Interviewer: The starting design is a nanobody against a phosphopantetheine--protein transferase domain protein from Erysipelotrichaceae.

The target sequence is: MIGTDIFKINRISLKESLASSILTGDEWEEYRCLRNDEQKKVYLATHFCAKEAIFKATQDQQYLSYEILHKENGSPYVKNHPEIEISISHDGEYVVSFVYIQEK

The starting nanobody is: QVQLVESGGGVVQPGRSLRLSCAASGFISRNGVLGWYRQAPGKQRELVASINLASGHIYYADSVKGRFTISRDNSKNTMYLQMNSLKPEDTAVYYCAKITLLRSGELYPVWGQGTQVTVSS

Predicted structure:
Amino acid sequence: MIGTDIFKINRISLKESLASSILTGDEWEEYRCLRNDEQKKVYLATHFCAKEAIFKATQDQQYLSYEILHKENGSPYVKNHPEIEISISHDGEYVVSFVYIQEK
Amino acid sequence: QVQLVESGGGVVQPGRSLRLSCAASGFISRNGVLGWYRQAPGKQRELVASINLASGHIYYADSVKGRFTISRDNSKNTMYLQMNSLKPEDTAVYYCAKITLLRSGELYPVWGQGTQVTVSS
């Protein structure tokens, strides 16, 4: 199963209610350590875009509960879901995410 | 079409406690947050505390950390705000809210009617 999403970063406004709506506890810990507003906007945009791609692949209404963290090399992964492969890129104004779920 | 009703507001002296309740009826999607906002006279409405409905993660504004505790009783479909060590600066109308995160990335709020909290000597 495949999911993809594209999201324009400048549609993010830095409100606590938005961050609280998108992020899980572990993601929040990464987010709150970011040093400036631009990094925070990119973080929220990448995580929202990635979770939207997971929704498109799974149709899971609880898609915001997925935790997207980073390995030592900086690549993203979905915590406790090794069946979900994810790739995220952003350039300039946009984020693109791609999700592949291996079927069994 | 969730409906939210707040209760528990009042007038108290500084240093005292209050417990606010938010009774919810109707459907509550797990998309977004259920939380407490407040609005003091002449100020914008601000987020005080919230529970992410998907993950259970709890957020507190810096101004209330260590003094306020948000909780939820799913069996009663009720959210609470325990407010300890109240200060005059906490004087505001407190609103319960369900904030839905739309697929567009926009927020869609549903508000309760509000309950007044006044902290004065």
């Amino acid at each position: 199963m495949i999911g993809t999403d594209i999201f324009k970063i400048n549609r993010i406004s830095l409100k606590e209610s938005l961050a609280s709506s998108i992020l899980t506890g572990d993601e929040w810990e990464e987010y709150r350590c970011l040093r400036n507003d631009e990094q925070k906007k990119v973080y929220l945009a990448t995580h929202f875009c990635a979770k939207e791609a997971i929704f498109k692949a799974t149709q899971d209404q609880q898609y915001l509960s997925y935790e997207i963290l980073h390995k030592e090399n900086g690549s993203p992964y979905v915590k406790n879901h090794p069946e979900i492969e994810i790739s995220i890129s952003h350039d300039g104004e946009y984020v693109v995410s791609f999700v592949y779920i291996q079927e069994k | 079409q969730v409906q939210l009703v707040e209760s528990g507001g009042g007038v108290v002296q500084p240093g005292r406690s209050l417990r606010l309740s938010c009774a919810a009826s109707g459907f509550i999607s797990r998309n977004g947050v259920l939380g407490w906002y407040r609005q003091a006279p002449g100020k914008q409405r601000e987020l005080v505390a919230s529970i992410n409905l998907a993950s259970g993660h709890i957020y507190y504004a810096d101004s209330v950390k260590g003094r306020f505790t948000i909780s939820r009783d799913n069996s009663k479909n009720t959210m609470y705000l325990q407010m300890n060590s109240l200060k005059p600066e906490d004087t505001a109308v407190y609103y319960c809210a369900k904030i839905t995160l739309l697929r567009s990335g926009e927020l869609y709020p549903v508000w309760g009617q509000g309950t007044q909290v006044t902290v004065s000597s």

How does it sit?

Designer: In CDR1, binder Arg30 meets target Gln62, and binder Val33 lies against target Ser20 and Ser21. CDR2 hydrogen-bonds to the backbone of those serines and covers target Glu16, Thr24, Gly25 and Trp28. CDR3 reaches target Ile22, Phe48, Glu52 and Leu64. Numbering runs sequentially along each chain, not by an antibody scheme. The structures and all effects on binding are a model's predictions, plausible perhaps, but not measured.

Interviewer: The first round changes binder histidine 57 to leucine, in CDR2. What happens?

Designer: It scores far below the start. Histidine rests against target Thr24, Gly25 and Trp28, whereas with leucine the nanobody has no reliable predicted placement. That surface may prefer a flat ring to a branched chain. The start remains the running best.

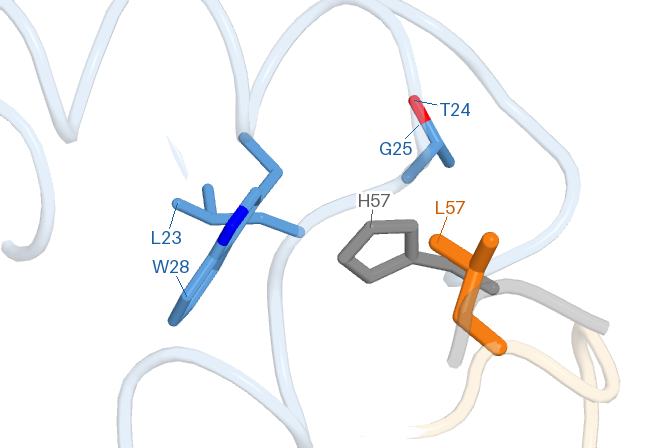
Binder histidine 57 (gray) to leucine (orange), with target Thr24, Gly25 and Trp28 (blue). In every panel, a dashed line is a polar contact in that particular model; the text counts only contacts that most of the models share.

Interviewer: And binder arginine 103 to serine, in CDR3?

Designer: Predicted affinity is far lower, so arginine stays. It forms a salt bridge with target Glu52 and lies against target Phe55. Short, uncharged serine presumably can do neither, and the pose becomes uncertain.

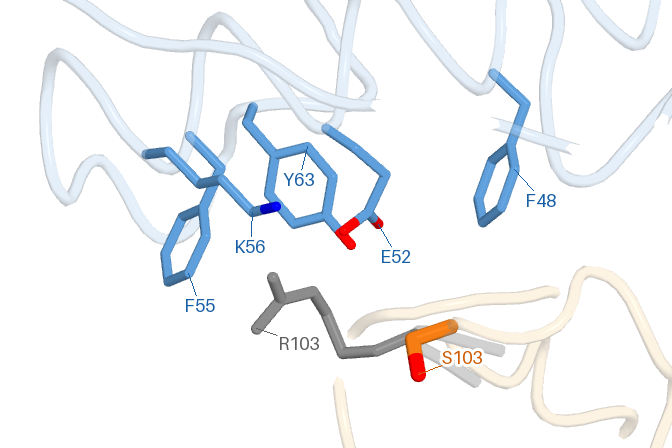
Binder arginine 103 to serine, with target Glu52 and Phe55.

Interviewer: What about binder leucine 101 to tyrosine, in the same loop?

Designer: The predicted effect is strongly negative. Leucine sits among target Ser21, Ile22, Phe48 and Leu64, a largely hydrophobic patch. Tyrosine yields no dependable pose, perhaps because its rigid ring and hydroxyl fit badly there.

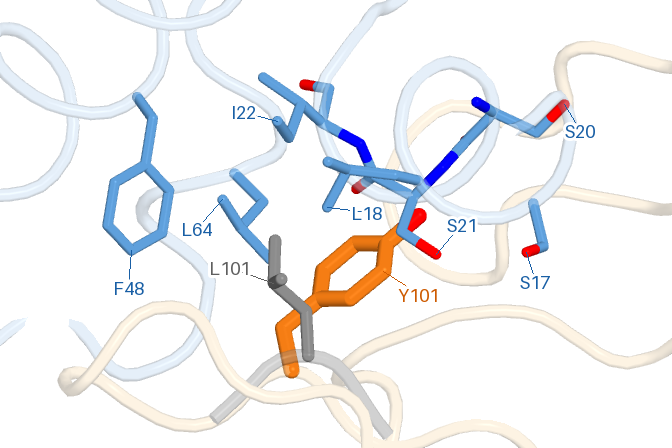
Binder leucine 101 to tyrosine, overlaid on the earlier pose, with target Ile22, Phe48 and Leu64.

Interviewer: How does binder isoleucine 99 to histidine, also in CDR3, fare?

Designer: It ranks higher and becomes the running best. Isoleucine only grazes target Ser21, and histidine makes no consistent target contact, so direct contacts don't explain the gain. Elsewhere, binder Asn31 now rests on target Leu64, which may reflect a shift in how the loops settle.

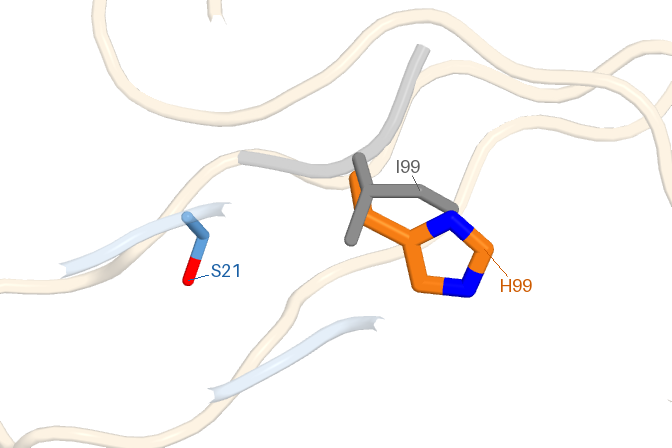
Binder isoleucine 99 to histidine, with target Ser21.

Interviewer: With that carried forward, what does binder histidine 57 to phenylalanine do?

Designer: It gives a better predicted binder, and the mutation is kept. Phenylalanine retains the contacts with target Thr24, Gly25 and Trp28 and adds target Ser20. Given the leucine result, hydrophobicity alone seems insufficient. A nonpolar aromatic face probably suits the tryptophan and the backbone that glycine leaves exposed.

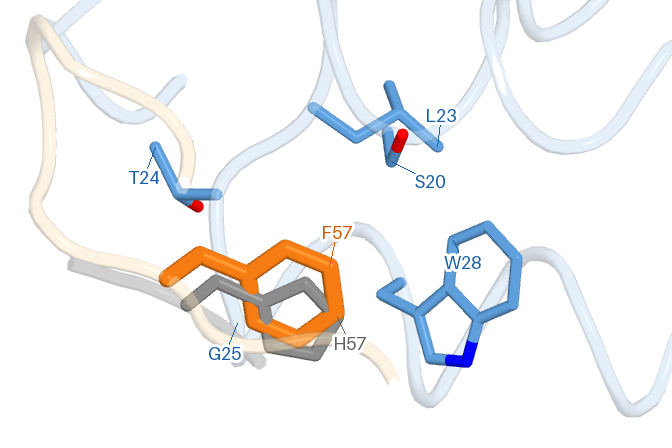
Binder histidine 57 to phenylalanine, with target Ser20, Thr24, Gly25 and Trp28.

Interviewer: The running best now has His99 and Phe57. What about binder arginine 30 to histidine, in CDR1?

Designer: It ranks about the same, so arginine stays. Arginine lies against Gln62 in a target loop, while histidine hardly reaches it, suggesting that this contact contributes little.

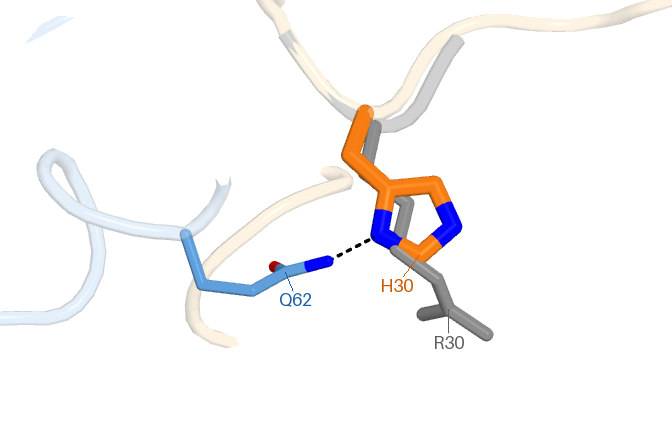
Binder arginine 30 to histidine, with target Gln62.

Interviewer: And binder arginine 30 to asparagine?

Designer: The predicted effect is neutral, and the running best stands. Asparagine replaces the packing against target Gln62 with a hydrogen bond. Neither length nor positive charge appears necessary here.

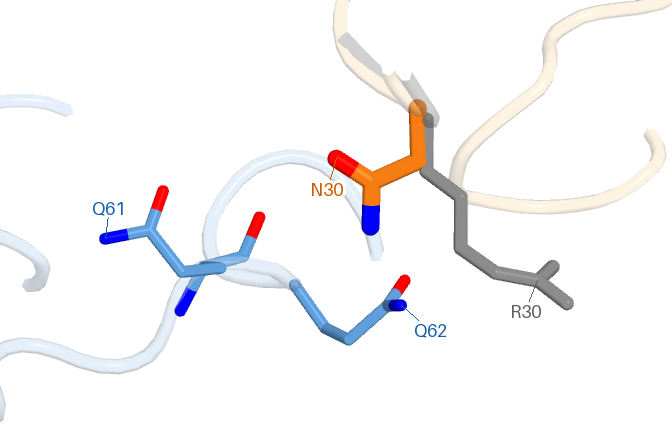
Binder arginine 30 to asparagine, with target Gln61 and Gln62.

Interviewer: What comes of binder tyrosine 59 to phenylalanine, in CDR2?

Designer: It scores about level with the running best and isn't adopted. Both rings lie against target Glu16 and Trp28, so the hydroxyl looks dispensable.

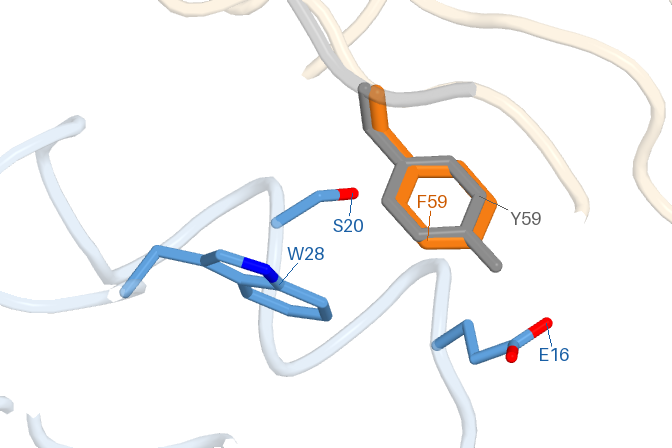
Binder tyrosine 59 to phenylalanine, with target Glu16 and Trp28.

Interviewer: The next round takes binder leucine 101 to glutamate. How does it compare?

Designer: It is a far poorer predicted binder. Leucine's contacts with target Ile22, Phe48 and Leu64 give way to an uncertain pose. Burying a negative charge among those nonpolar side chains is likely to be costly.

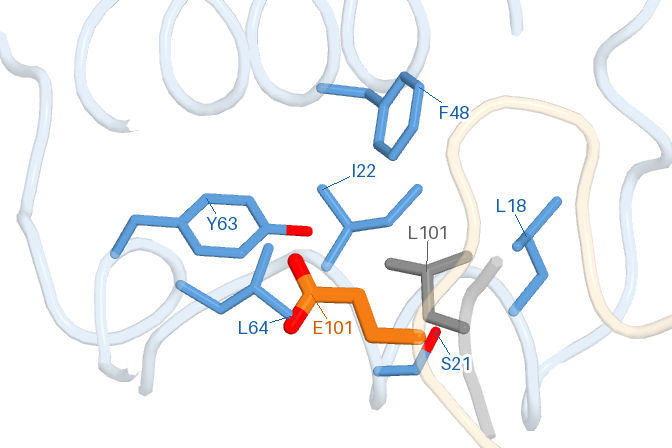
Binder leucine 101 to glutamate, overlaid on the earlier pose, with target Ile22, Phe48 and Leu64.

Interviewer: And binder tyrosine 59 to lysine?

Designer: That ranks far lower, so tyrosine stays. Lysine still touches target Glu16 and Trp28 and even forms a salt bridge with the glutamate. Meanwhile binder His99 gains contact with target Ser17, and binder Phe57 loses target Ser20. Since phenylalanine is tolerated, the ring is probably what matters, and a salt bridge competing with water may be poor compensation.

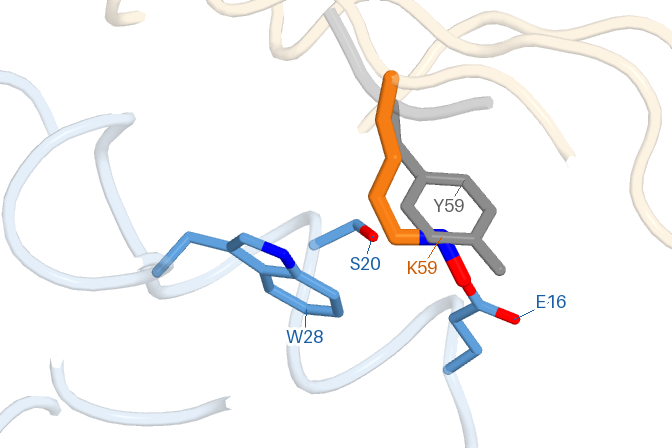
Binder tyrosine 59 to lysine, with target Glu16, Ser20 and Trp28.

Interviewer: What about binder leucine 101 to asparagine?

Designer: Predicted affinity is much lower, and no trustworthy pose emerges. Asparagine is uncharged and close to leucine in size, which suggests that polarity itself is unwelcome beside target Ile22, Phe48 and Leu64.

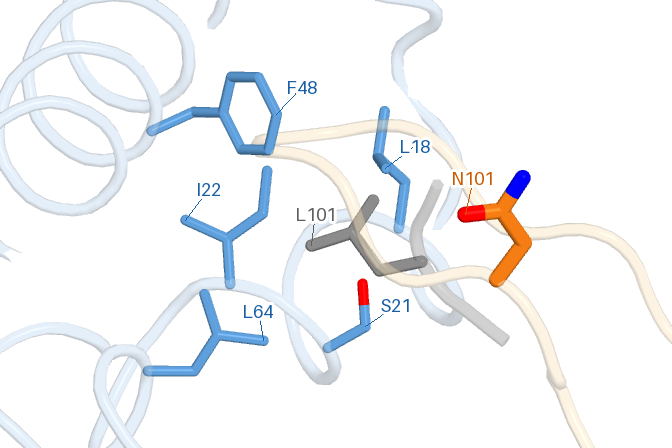
Binder leucine 101 to asparagine, overlaid on the earlier pose, with target Ile22, Phe48 and Leu64.

Interviewer: How does binder valine 33 to isoleucine, in CDR1, do?

Designer: It scores above the running best and is carried forward. Valine touches target Ser20 and Ser21, and isoleucine, one carbon larger, also reaches target Ser17, plausibly filling space along that helix. Binder Phe57 loses its contact with target Ser20, so that contact seems inessential.

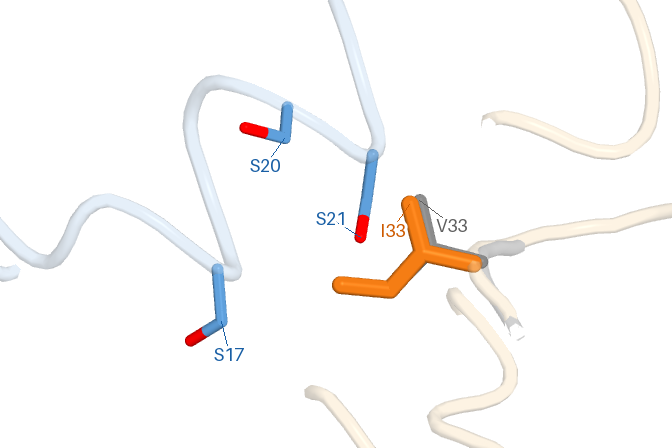
Binder valine 33 to isoleucine, with target Ser17, Ser20 and Ser21.

Interviewer: On a binder with Ile33, Phe57 and His99, what does arginine 103 to tyrosine do?

Designer: The predicted effect is negative, and arginine is retained. Tyrosine touches target Glu52 but gives up the salt bridge and the contact with target Phe55. Binder Asn31 also leaves target Leu64, and binder Ser104 loses its hydrogen bond to target Arg11. Together with the serine result, this points to a need for a long, positive side chain.

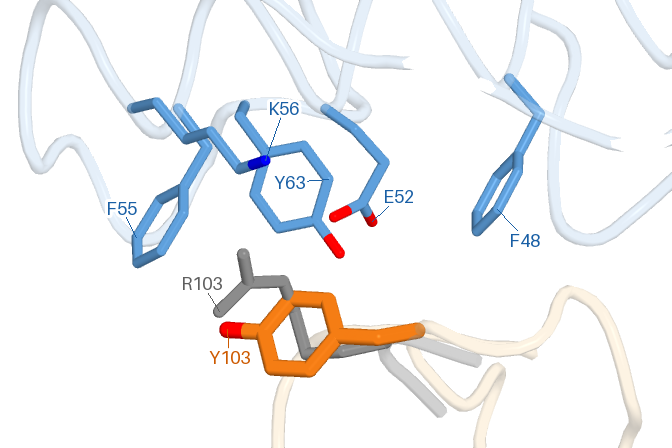
Binder arginine 103 to tyrosine, with target Glu52 and Phe55.

Interviewer: And next door in CDR3, binder serine 104 to glycine?

Designer: Predicted affinity is about unchanged, so serine stays. The hydrogen bond to target Arg11 comes from the binder's backbone, and glycine preserves it. Binder Arg103 picks up a contact with target Tyr63, to no evident benefit.

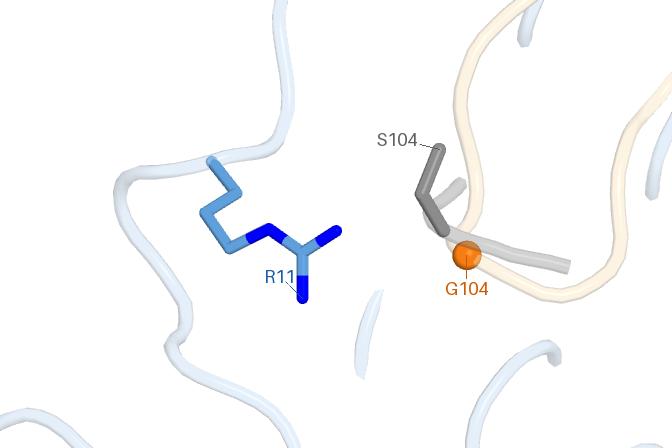
Binder serine 104 to glycine, with target Arg11.

Interviewer: What about binder serine 104 to threonine?

Designer: It ranks alongside the running best without replacing it. The same backbone bond to target Arg11 persists, so the choice among these small residues seems to matter little.

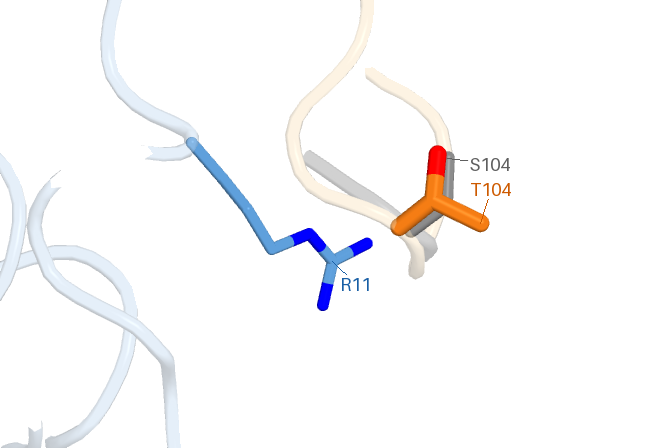
Binder serine 104 to threonine, with target Arg11.

Interviewer: In CDR2, how does binder asparagine 52 to serine fare?

Designer: It is a poorer predicted binder. Asparagine hydrogen-bonds to the backbone of target Ser20 and Ser21. Its replacement merely brushes target Ser20, probably being too short to make those bonds. Binder Asn31 also loses contact with target Leu64.

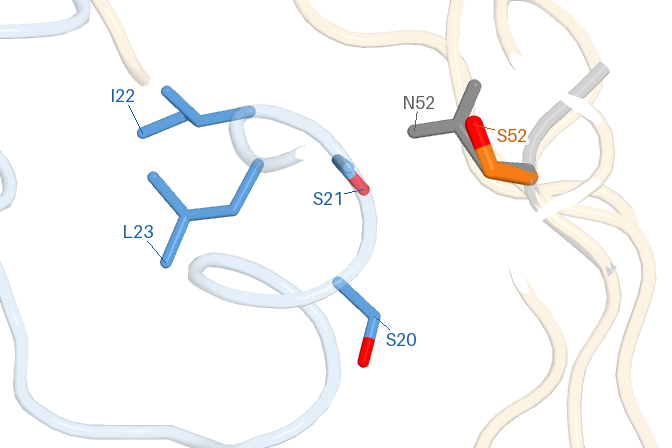
Binder asparagine 52 to serine, with target Ser20 and Ser21.

Interviewer: And binder asparagine 31 to methionine, in CDR1?

Designer: That mutation scores far below the running best. Methionine keeps the contact with target Leu64 and adds target Tyr63, but binder Arg30 parts from target Gln62, and binder Ser55 from target Thr24. The longer side chain may nudge the binder's loops out of place.

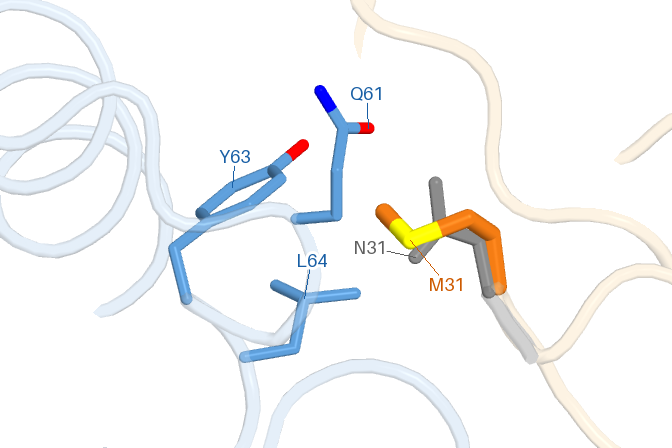
Binder asparagine 31 to methionine, with target Tyr63 and Leu64.

Interviewer: What happens with binder asparagine 52 to leucine?

Designer: It ranks far lower, and the complex can't be modelled with confidence. Leucine has roughly asparagine's size but no amide to bond with the backbone of target Ser20 and Ser21. This position appears to need both reach and hydrogen bonding.

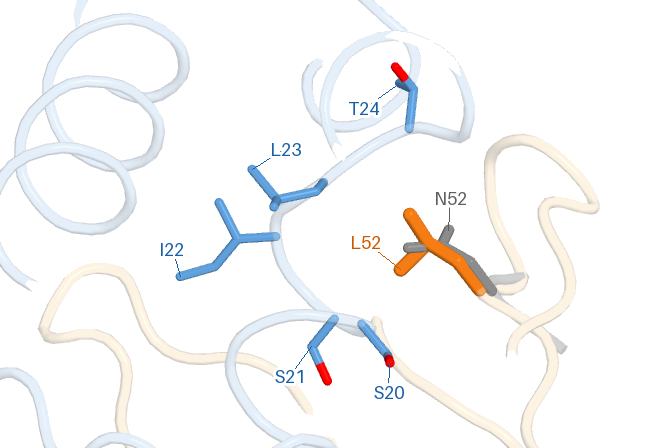
Binder asparagine 52 to leucine, overlaid on the earlier pose, with target Ser20 and Ser21.

Interviewer: And binder leucine 101 to histidine?

Designer: The predicted effect is large and negative, so leucine stays. Its fit against target Ile22, Phe48 and Leu64 is replaced by an unreliable pose. A polar ring presumably suits this patch poorly in both shape and chemistry.

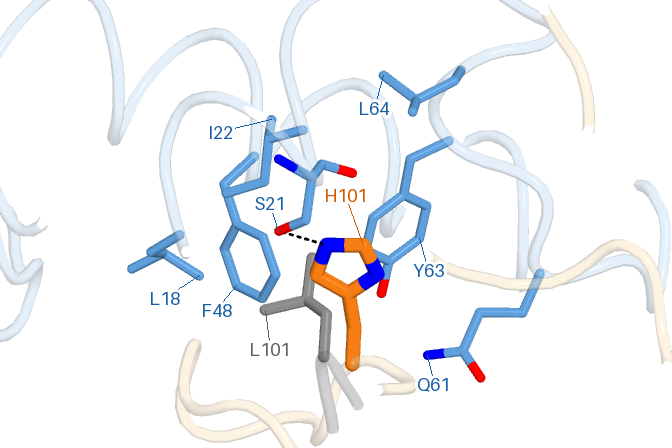
Binder leucine 101 to histidine, with target Ile22, Phe48 and Leu64.

Interviewer: Which design ranks highest overall?

Designer: The one combining valine 33 to isoleucine, histidine 57 to phenylalanine and isoleucine 99 to histidine. It ranks far higher than the start, and its interface is confidently predicted.

Its sequence is: QVQLVESGGGVVQPGRSLRLSCAASGFISRNGILGWYRQAPGKQRELVASINLASGFIYYADSVKGRFTISRDNSKNTMYLQMNSLKPEDTAVYYCAKHTLLRSGELYPVWGQGTQVTVSS

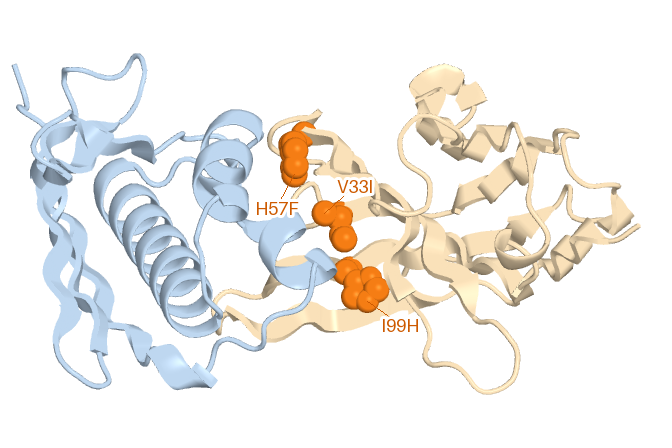
The whole final complex, with the target pale blue, the binder pale orange and side chains that differ from the start as orange spheres.

Interviewer: So what does this target want from a binder?

Designer: The predictions favor an interface carried by binder Leu101 against target Ile22, Phe48 and Leu64, binder Arg103 paired with target Glu52, and binder Asn52 bonded to the backbone of target Ser20 and Ser21. Around target Trp28 they favor aromatic rings, with phenylalanine at binder position 57 and tyrosine or phenylalanine at 59. They also prefer isoleucine at binder position 33, along the target's serine-rich helix, and histidine at 99, for reasons that remain unclear. Binder positions 30 and 104 tolerate the substitutions tried.

On the binder, they argue against polar, charged or polar aromatic residues at 101, losing the arginine at 103 or the amide at 52, leucine at 57, lysine at 59 and methionine at 31. Those last two add a local interaction yet have far lower predicted affinity, so a new contact has to be weighed against what it displaces.